The target is the TIR domain of human Toll-like receptor 5.

Target sequence: YKYDAYLCFSSKDFTWVQNALLKHLDTQYSDQNRFNLCFEERDFVPGENRIANIQDAIWNSRKIVCLVSRHFLRDGWCLEAFSYAQGRCLSDLNSALIMVVVGSLSQYQLMKHQSIRGFVQKQQYLRWPEDLQDVGWFLHKLSQQI

Starting nanobody, numbered sequentially along the chain: EVQLLESGGGEVQPGGSLRLSCAASGFTFSEYLMSWYRQAPGKQREWVSTITIYDKAGYAESVKGRFTISRDNAKNTLYLQMSSLRAEDTAVYYCATTDPNDVYLTGESDYDYWGQGTLVTVKP

Structure prediction before any mutation:
């Protein structure tokens, strides 16, 4: 695989993702970090077909990490990427898709979205911690799943 | 205050070359993606090329292999090296950008900041 993980998130979350995840996980942010990550703002070819870029990122990455926020759930491209990544996981017979819930989203609110419903019903997701003191433990846990 | 100023336009013969520049100020240049658009007489503005903050470049099909976008973050300047110019490349060329937190790569309506343009004329 070209990448350890593709991070799928809404562009409205980019500043948060940069500060919370990329600076701590991505090798291009620091050579002390563990993972070669892929994300749209850096790694997609501008002006190319967006769905083709998403599909290439999914197939060229060992893991797919979807950061499911309110912005993610309102973004048709993010929902398409989640659905496409599920298709790859079935093809590979491996669980490559990691769902991370970000923000105050109840299971009831998550269940309203067909694209993610299977993961929500099985409680197959991580929650980003509300308490900043817990972020270190969360990043360790996420790193073990990547 | 965001300011973008294009230069380097002019007249050139077919097959010739030009280098356009866009001087940027009023924002942290290295943190913004930059794009070139062009508008031929009587036509709608069309996307030409984009370069990301990580130097990943994309091109319209009509200019691939002939144009090269680049940036110099130390000089706060965007460039478009144009080669093998054709009559259909005659247009006013604009540089454009937008706030990184609001950017999807979907079209010109996503760009908040535009230069005044520089005219490129390719003569027979």
């Amino acid at each position: 695989y070209k990448y350890d993980a593709y991070l799928c998130f809404s562009s409205k979350d980019f500043t948060w993702v940069q500060n919370a995840l990329l600076k701590h996980l991505d090798t291009q942010y620091s050579d002390q970090n563990r993972f070669n990550l892929c994300f749209e703002e850096r790694d997609f070819v501008p002006g190319e077909n967006r769905i083709a870029n998403i599909q290439d990122a999914i197939w060229n990455s060992r893991k797919i990490v979807c950061l499911v926020s309110r912005h993610f759930l309102r973004d048709g491209w993010c929902l398409e990427a989640f659905s496409y990544a599920q298709g790859r996981c079935l093809s590979d017979l491996n669980s490559a898709l990691i769902m991370v819930v970000v923000g105050s989203l109840s299971q009831y609110q998550l269940m309203k979205h067909q694209s993610i419903r299977g993961f929500v019903q099985k409680q197959q997701y991580l929650r980003w911690p509300e308490d900043l003191q817990d972020v270190g433990w969360f990043l360790h846990k996420l790193s073990q799943q990547i | 205050e965001v300011q973008l100023l294009e230069s380097g336009g002019g007249e050139v013969q077919p097959g010739g070359s030009l280098r356009l520049s866009c001087a940027a100020s009023g924002f942290t240049f290295s943190e913004y993606l930059m794009s070139w658009y062009r508008q031929a007489p009587g036509k709608q503005r069309e996307w030409v090329s984009t370069i990301t903050i990580y130097d990943k470049a994309g091109y319209a099909e009509s200019v691939k292999g002939r144009f090269t976008i680049s940036r110099d973050n130390a000089k706060n300047t965007l460039y478009l090296q144009m080669s093998s110019l054709r009559a259909e490349d005659t247009a006013v060329y604009y540089c454009a950008t937008t706030d990184p937190n609001d950017v999807y790569l979907t079209g010109e309506s996503d760009y908040d900041y535009w230069g005044q343009g520089t005219l490129v004329t390719v003569k027979p």

All structures and binding outcomes here were computed from models of the two proteins together, and none was measured.

## Trial 1: Y54I

Y54I put a branched aliphatic side chain in place of Tyr54 in the binder's CDR2. The starting nanobody had no reliable docking position, so the tyrosine had no assignable contacts. Predicted binding stayed just as poor. The isoleucine variant also failed to settle, and the starting sequence remained the template, the design on which further substitutions were made.

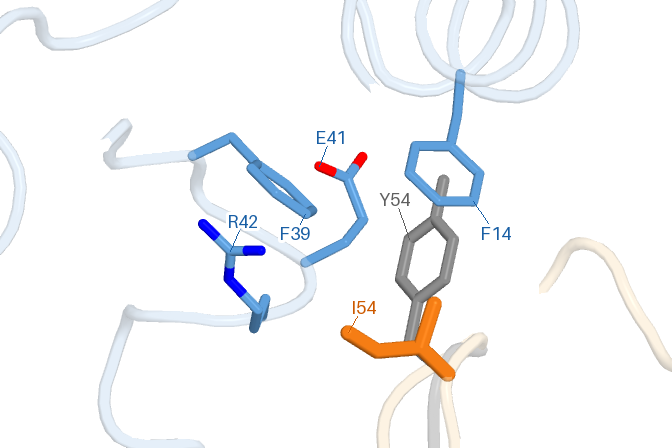
Y54I with the old binder overlaid on the new pose, showing the old side chain in gray, the new in orange, and target Phe14, Phe39, Glu41 and Arg42 in blue. Each close-up shows one of several predicted models, with close polar atoms joined by dashes; the text goes by what most predictions agree on, which may be fewer bonds.

## Trial 2: Y54E

The same tyrosine, still without defined partners, became an acid in Y54E. By the model, this nanobody was no more likely to bind than the template. No dependable interface emerged to interpret, and Tyr54 stayed.

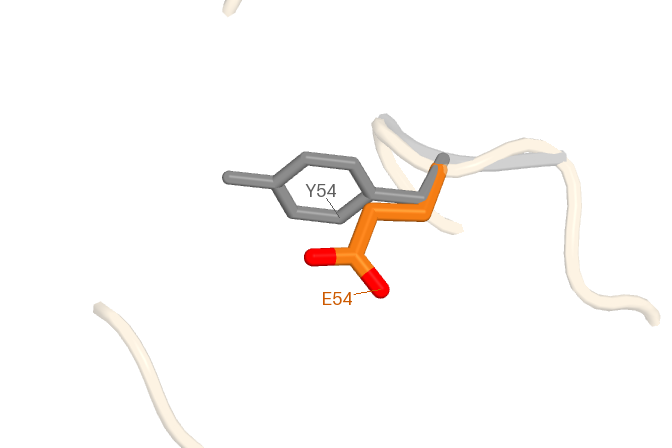
Y54E with the binders overlaid and no target residue near enough to draw.

## Trial 3: D99E

D99E lengthened Asp99 of CDR3, which had no defined contacts, by a methylene while keeping its charge. Predicted affinity rose, and the variant became the template. The nanobody now took up an interpretable position, yet its Glu99 made no lasting contact with the target. An effect on loop shape is possible, but the contacts do not explain the gain.

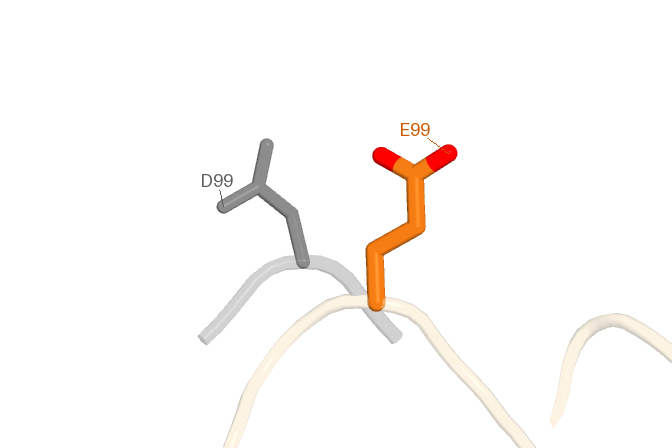
D99E, with no target residue within drawing range.

## Trial 4: V103A

V103A trimmed Val103, a CDR3 residue with no consistent target partner. Computed binding was essentially unchanged, so the template stood. Ala103 found no partner either. Elsewhere, binder Tyr54 gained packing against target Phe14 and hydrogen bonds to target Gln18 and Tyr29, while binder Lys64 lost its salt bridge to target Glu48. These shifts may have offset each other.

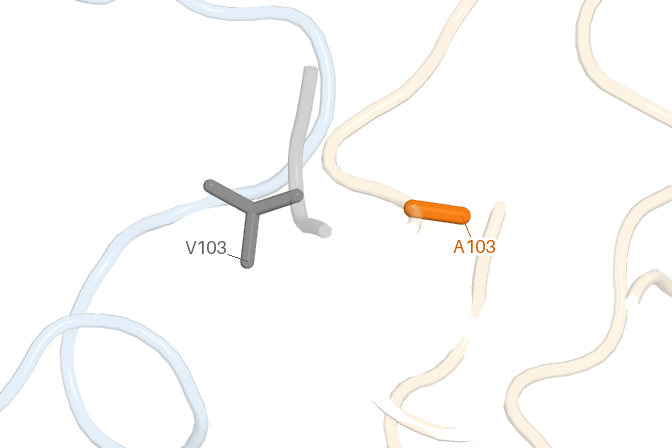
V103A with the binders overlaid and no target residue close enough to show.

## Trial 5: Y59L, V103Y and Y104W

This trial combined Y59L in CDR2 with V103Y and Y104W in CDR3. Binder Tyr59 had grazed target Pro46, Val103 had no stable contact, and Tyr104 had rested against target Glu40 and Arg50. The combination was less likely to bind, by the model, and was dropped. It no longer docked convincingly. Enlarging neighboring CDR3 residues may have crowded the interface, though no single substitution could be blamed.

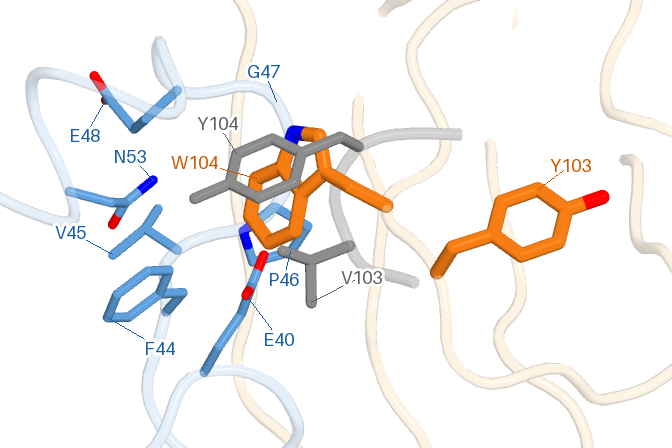
Y104W and V103Y beside target Glu40, Phe44 through Glu48, and Asn53.

## Trial 6: Y104I

Y104I alone removed the binder ring that lay against target Glu40 and Arg50. Predicted affinity fell, and Tyr104 was retained. The variant had no trustworthy placement. A tyrosine offers charged side chains both a flat face and a polar hydroxyl, and isoleucine, having neither, was probably a poorer match for this patch.

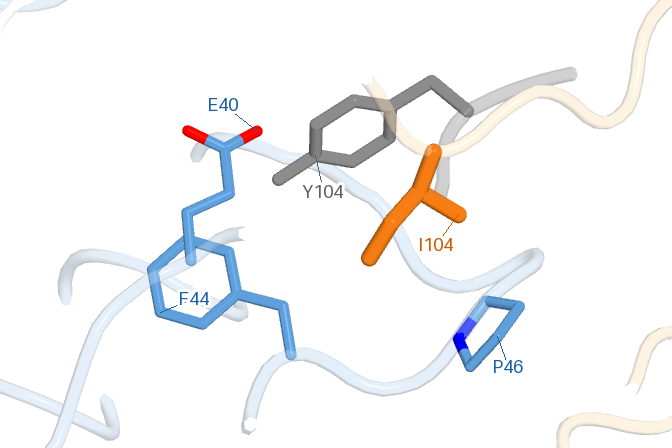
Y104I in overlay, with target Glu40, Phe44 and Pro46.

## Trial 7: A57L

In CDR2, Ala57 only brushed target Val45 and Pro46, and A57L gave it a larger hydrophobic side chain. Computed binding went down, leaving the template as it was. The model could no longer place the nanobody with confidence. Leucine suits such nonpolar neighbors chemically, so the likelier problem was a lack of room.

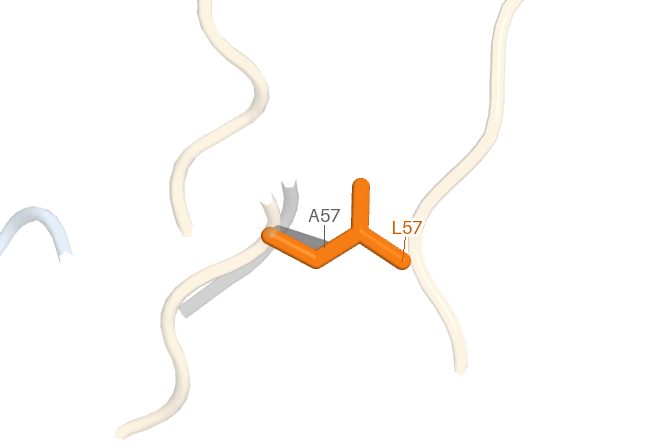
A57L with the binders superposed and no target residue in drawing range.

## Trial 8: Y104W

Y104W was next made by itself, enlarging the binder ring that met target Glu40 and Arg50. The model rated it less likely to bind, and it was set aside. With no settled complex, tryptophan had no contacts to read. Since isoleucine had also lost ground, the site seemed to favor tyrosine's particular shape or hydroxyl over hydrophobic bulk in general.

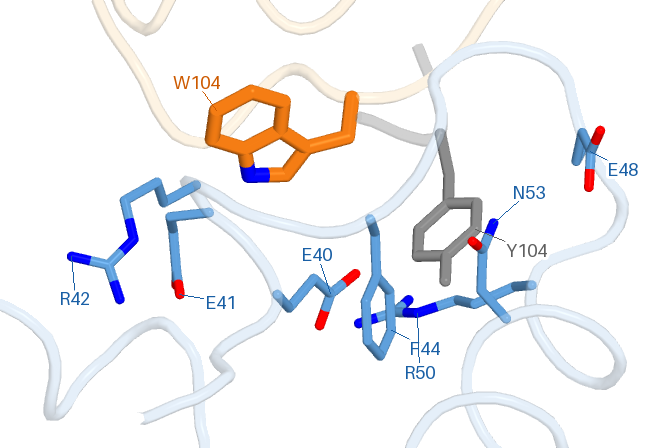
Y104W among target Glu40, Glu41, Arg42, Phe44, Glu48, Arg50 and Asn53.

## Trial 9: T52W

T52W swapped the small Thr52 of CDR2, which sat against target Pro46, for an indole. Predicted affinity fell sharply, and the template was kept. The defined docking position disappeared, plausibly because so large a ring could not fit where CDR2 approached the target loop.

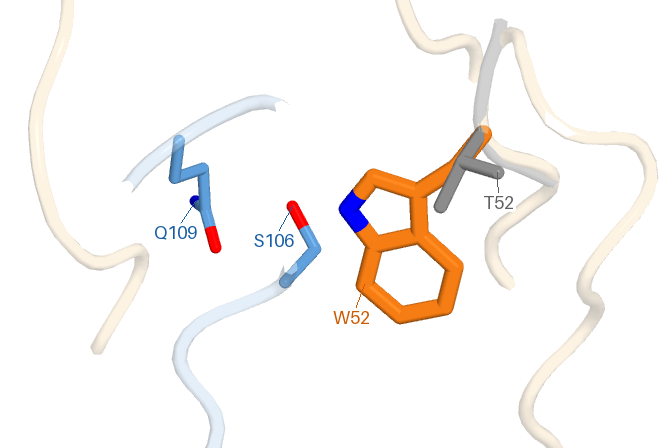
T52W in overlay, with target Ser106 and Gln109.

## Trial 10: N101V

Asn101 in CDR3 had no persistent target contact, and N101V made it nonpolar. Computed binding held about level, so valine was not adopted. Val101 did reach target Glu41, but a small hydrophobic contact with an acidic residue apparently added little.

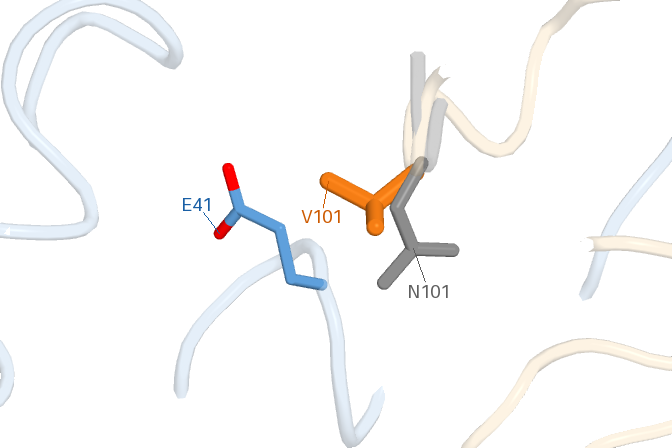
N101V next to target Glu41.

## Trial 11: N101Y

N101Y replaced the same unengaged asparagine with a long aromatic side chain. Computed binding went up, and this design became the template. Tyr101 lay against target Glu41 and hydrogen bonded to its backbone. Binder Tyr54 also gained packing with target Phe14 and Phe39 and a hydrogen bond to target Tyr29. Valine had touched Glu41 without benefit, so the backbone bond or the reseating of CDR2 probably made the difference.

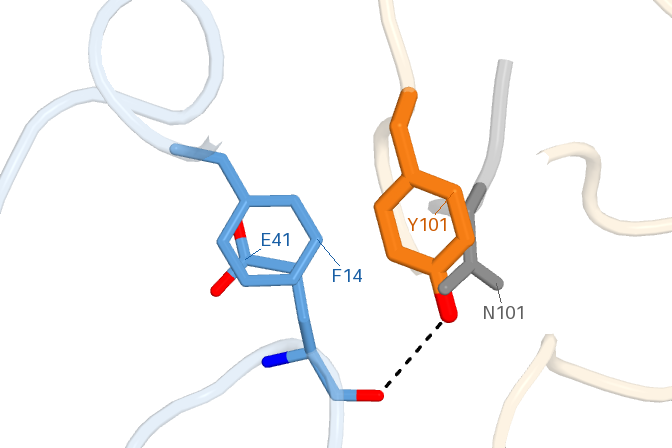
N101Y with target Phe14 and Glu41.

## Trial 12: T50N, Y54K and V103K

T50N and Y54K in CDR2 were joined by V103K in CDR3. In the template, Thr50 touched target Pro46, while Tyr54 nestled among target Phe14, Phe39, Glu41 and Arg42 and hydrogen bonded to target Tyr29. Binder Val103 by now contacted target Glu40, Glu41, Phe44 and Pro46.

By the model, the variant was far less likely to bind, and it was discarded. No credible complex formed. Burying lysines at packed positions may have cost more than nearby acids could repay, but the individual effects could not be separated.

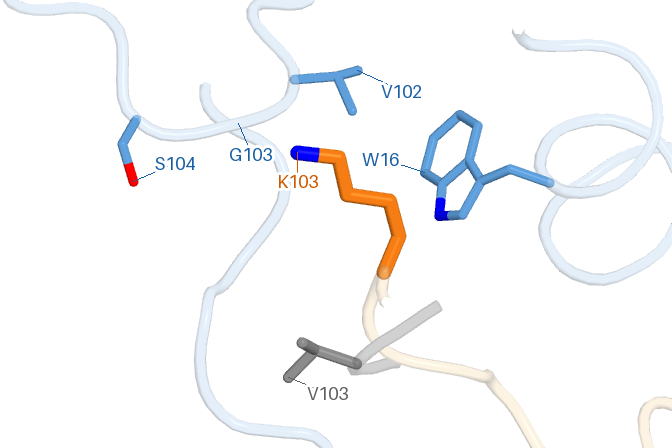
V103K in overlay, with target Trp16, Val102, Gly103 and Ser104.

## Trial 13: Y54K, Y101M and Y104W

Y54K, Y101M and Y104W each replaced an interface tyrosine of the binder. Tyr54 had the contacts just described, and Tyr101 held target Glu41. Tyr104 leaned on target Glu40, Phe44 and Arg50 and hydrogen bonded to target Asn53.

Predicted affinity dropped steeply, and all the tyrosines stayed. The variant lacked a reliable orientation, perhaps because hydrogen bonding and ring packing were disturbed together. Y104W had been harmful alone in an earlier template, but its share here was unknown.

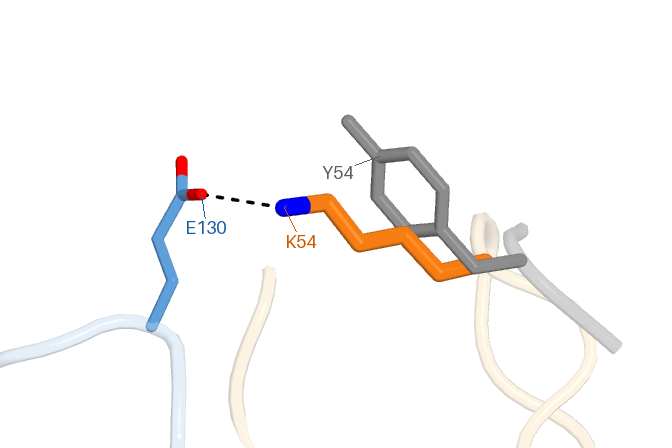
Y54K in overlay, with target Glu130.

## Trial 14: T52N, D55G and E99T

T52N and D55G changed CDR2, and E99T changed CDR3. Of the old residues, only Thr52 had a regular partner, target Pro46. Predicted affinity rose, and all three substitutions entered the template.

Asn52 hydrogen bonded to the backbone of target Glu41 and Arg42, whereas Gly55 and Thr99 made no sustained contact. Binder Tyr54 lost its contacts with target Phe14 and Tyr29, binder Tyr101 lost its packing on target Glu41, and binder Lys56 came near the similarly charged target Lys2. The new backbone bonds may have outweighed those costs, although this trial alone could not assign credit.

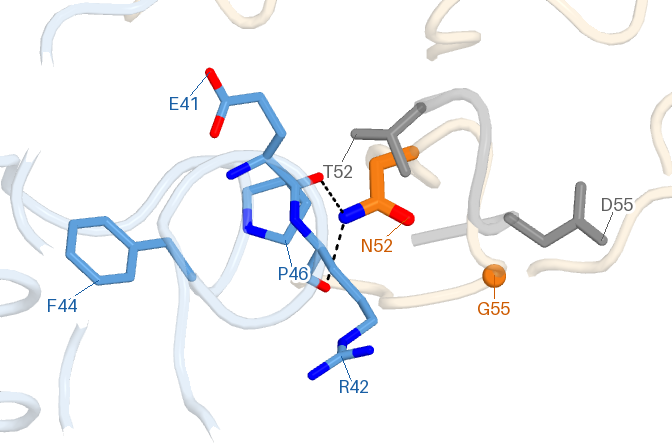
T52N and D55G with target Glu41, Arg42, Phe44 and Pro46.

## Trial 15: Y32R, T99D and D102S

Y32R in CDR1 came with T99D and D102S in CDR3, all at positions without a steady hold on the target. Computed binding scarcely moved, and the template was unchanged. The new residues were equally unengaged, and binder Lys56 stopped packing against target Asp43. These positions seemed tolerant, at least in combination, even of the aspartate originally at 99.

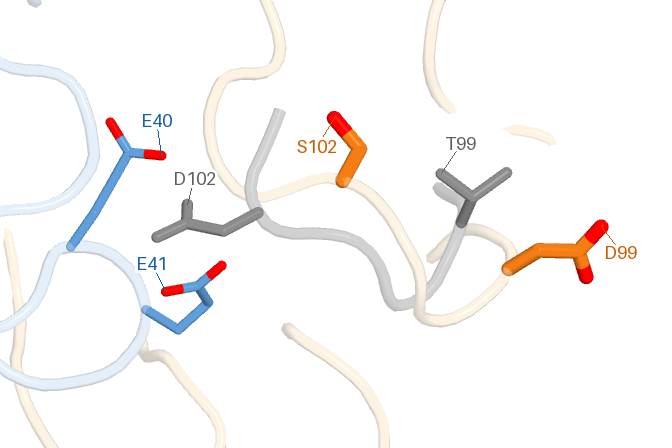
D102S and T99D with target Glu40 and Glu41.

## Trial 16: N52T

N52T restored threonine in place of the binder asparagine that bonded to the backbone of target Glu41 and Arg42. Computed binding went down by a wide margin, so Asn52 was kept.

Thr52 returned to target Pro46, which binder Trp47 now also touched, and binder Tyr54 picked up target Phe14 and Gln18. Binder Lys56 moved away from target Lys2 and Pro46. The added contacts did not compensate. This reversion isolated position 52 and suggested that the asparagine amide reached backbone groups that the shorter threonine could not.

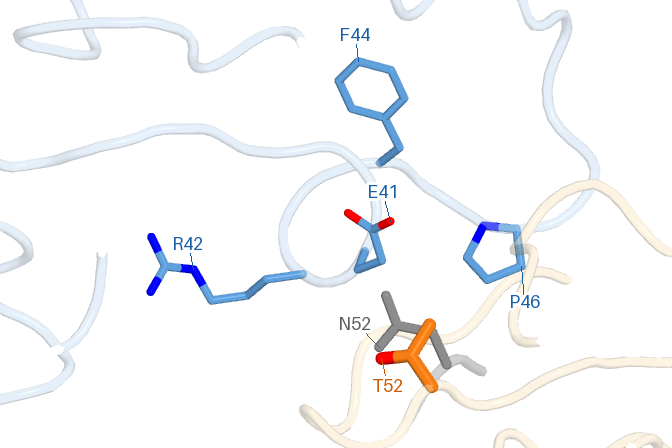
N52T beside target Glu41, Arg42, Phe44 and Pro46.

## Trial 17: T99E

T99E put glutamate back at a CDR3 position where threonine had no lasting contact. The model found the variant about as likely to bind, and Thr99 remained. Glu99 was also unengaged, though binder Asp102 gained a salt bridge to target Arg50 and binder Val103 met target Glu40. Those additions brought no clear benefit, and E99T had probably contributed little in trial 14.

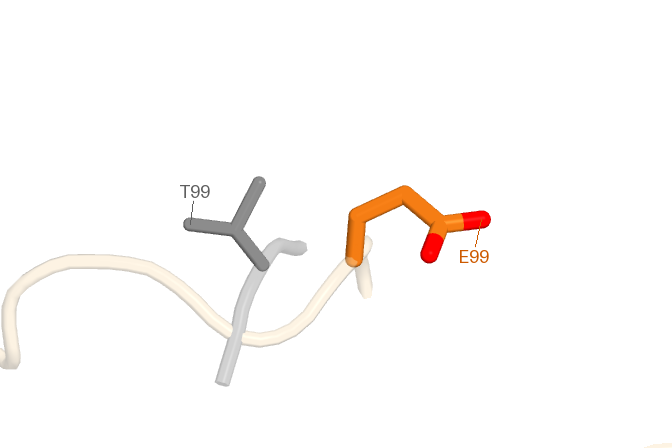
T99E, with no target residue near enough to appear.

## Trial 18: K56N, D102K and Y104D

K56N in CDR2 was combined with D102K and Y104D in CDR3. Lys56 had stretched along target Asp43, Val45 and Pro46, close to target Lys2. Binder Asp102 had no stable partner, while Tyr104 hydrogen bonded to target Glu40 and packed against it, Phe44 and Arg50.

Predicted affinity fell heavily, and the variant was rejected. It had no well-defined docking position. Replacing a ring with an acid beside target Glu40 was a plausible cause, but the other substitutions could also have contributed.

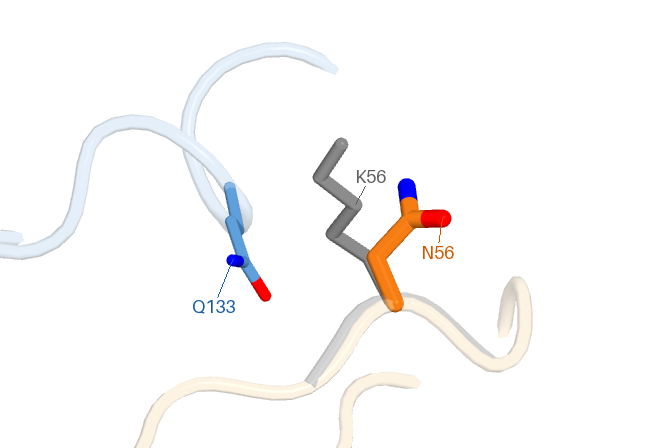
K56N in overlay, with target Gln133.

## The resulting design

The best design came from trial 14 and differed from the start by T52N, D55G, D99T and N101Y. By the model it was far more likely to bind than the starting nanobody, with moderate confidence in its interface.

Final sequence: EVQLLESGGGEVQPGGSLRLSCAASGFTFSEYLMSWYRQAPGKQREWVSTINIYGKAGYAESVKGRFTISRDNAKNTLYLQMSSLRAEDTAVYYCATTTPYDVYLTGESDYDYWGQGTLVTVKP

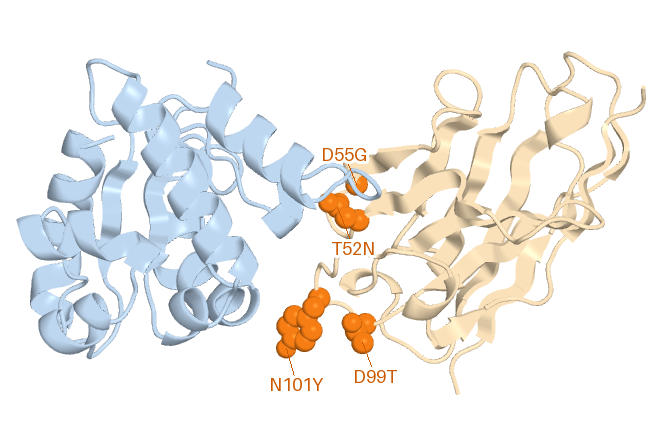
The whole final complex, with the target in pale blue, the binder in pale orange, and side chains that differ from the start as orange spheres.

## What this target wants

The predictions favored a binder that gripped the target from Glu40 to Arg50. The clearest preferences were asparagine at binder position 52, bonding to the backbone of target Glu41 and Arg42, and tyrosine at 104, against target Glu40, Phe44 and Arg50. Tyrosine at 101 helped when introduced, although its contacts did not persist in the final model.

Supporting contacts were less directly tested. Binder Tyr54 laid a ring against target Glu41 and Arg42, the small Thr50 and long Lys56 met the target loop around Pro46, framework Trp47 covered target Gly47, and framework Lys64 paired with target Glu48.

The predictions disfavored bulky replacements at binder positions 52 and 57, every tested replacement of Tyr104, and combinations that put charges into packed positions. Extra contacts alone often changed little, and a compact polar side chain that reached the target's backbone appeared to matter more.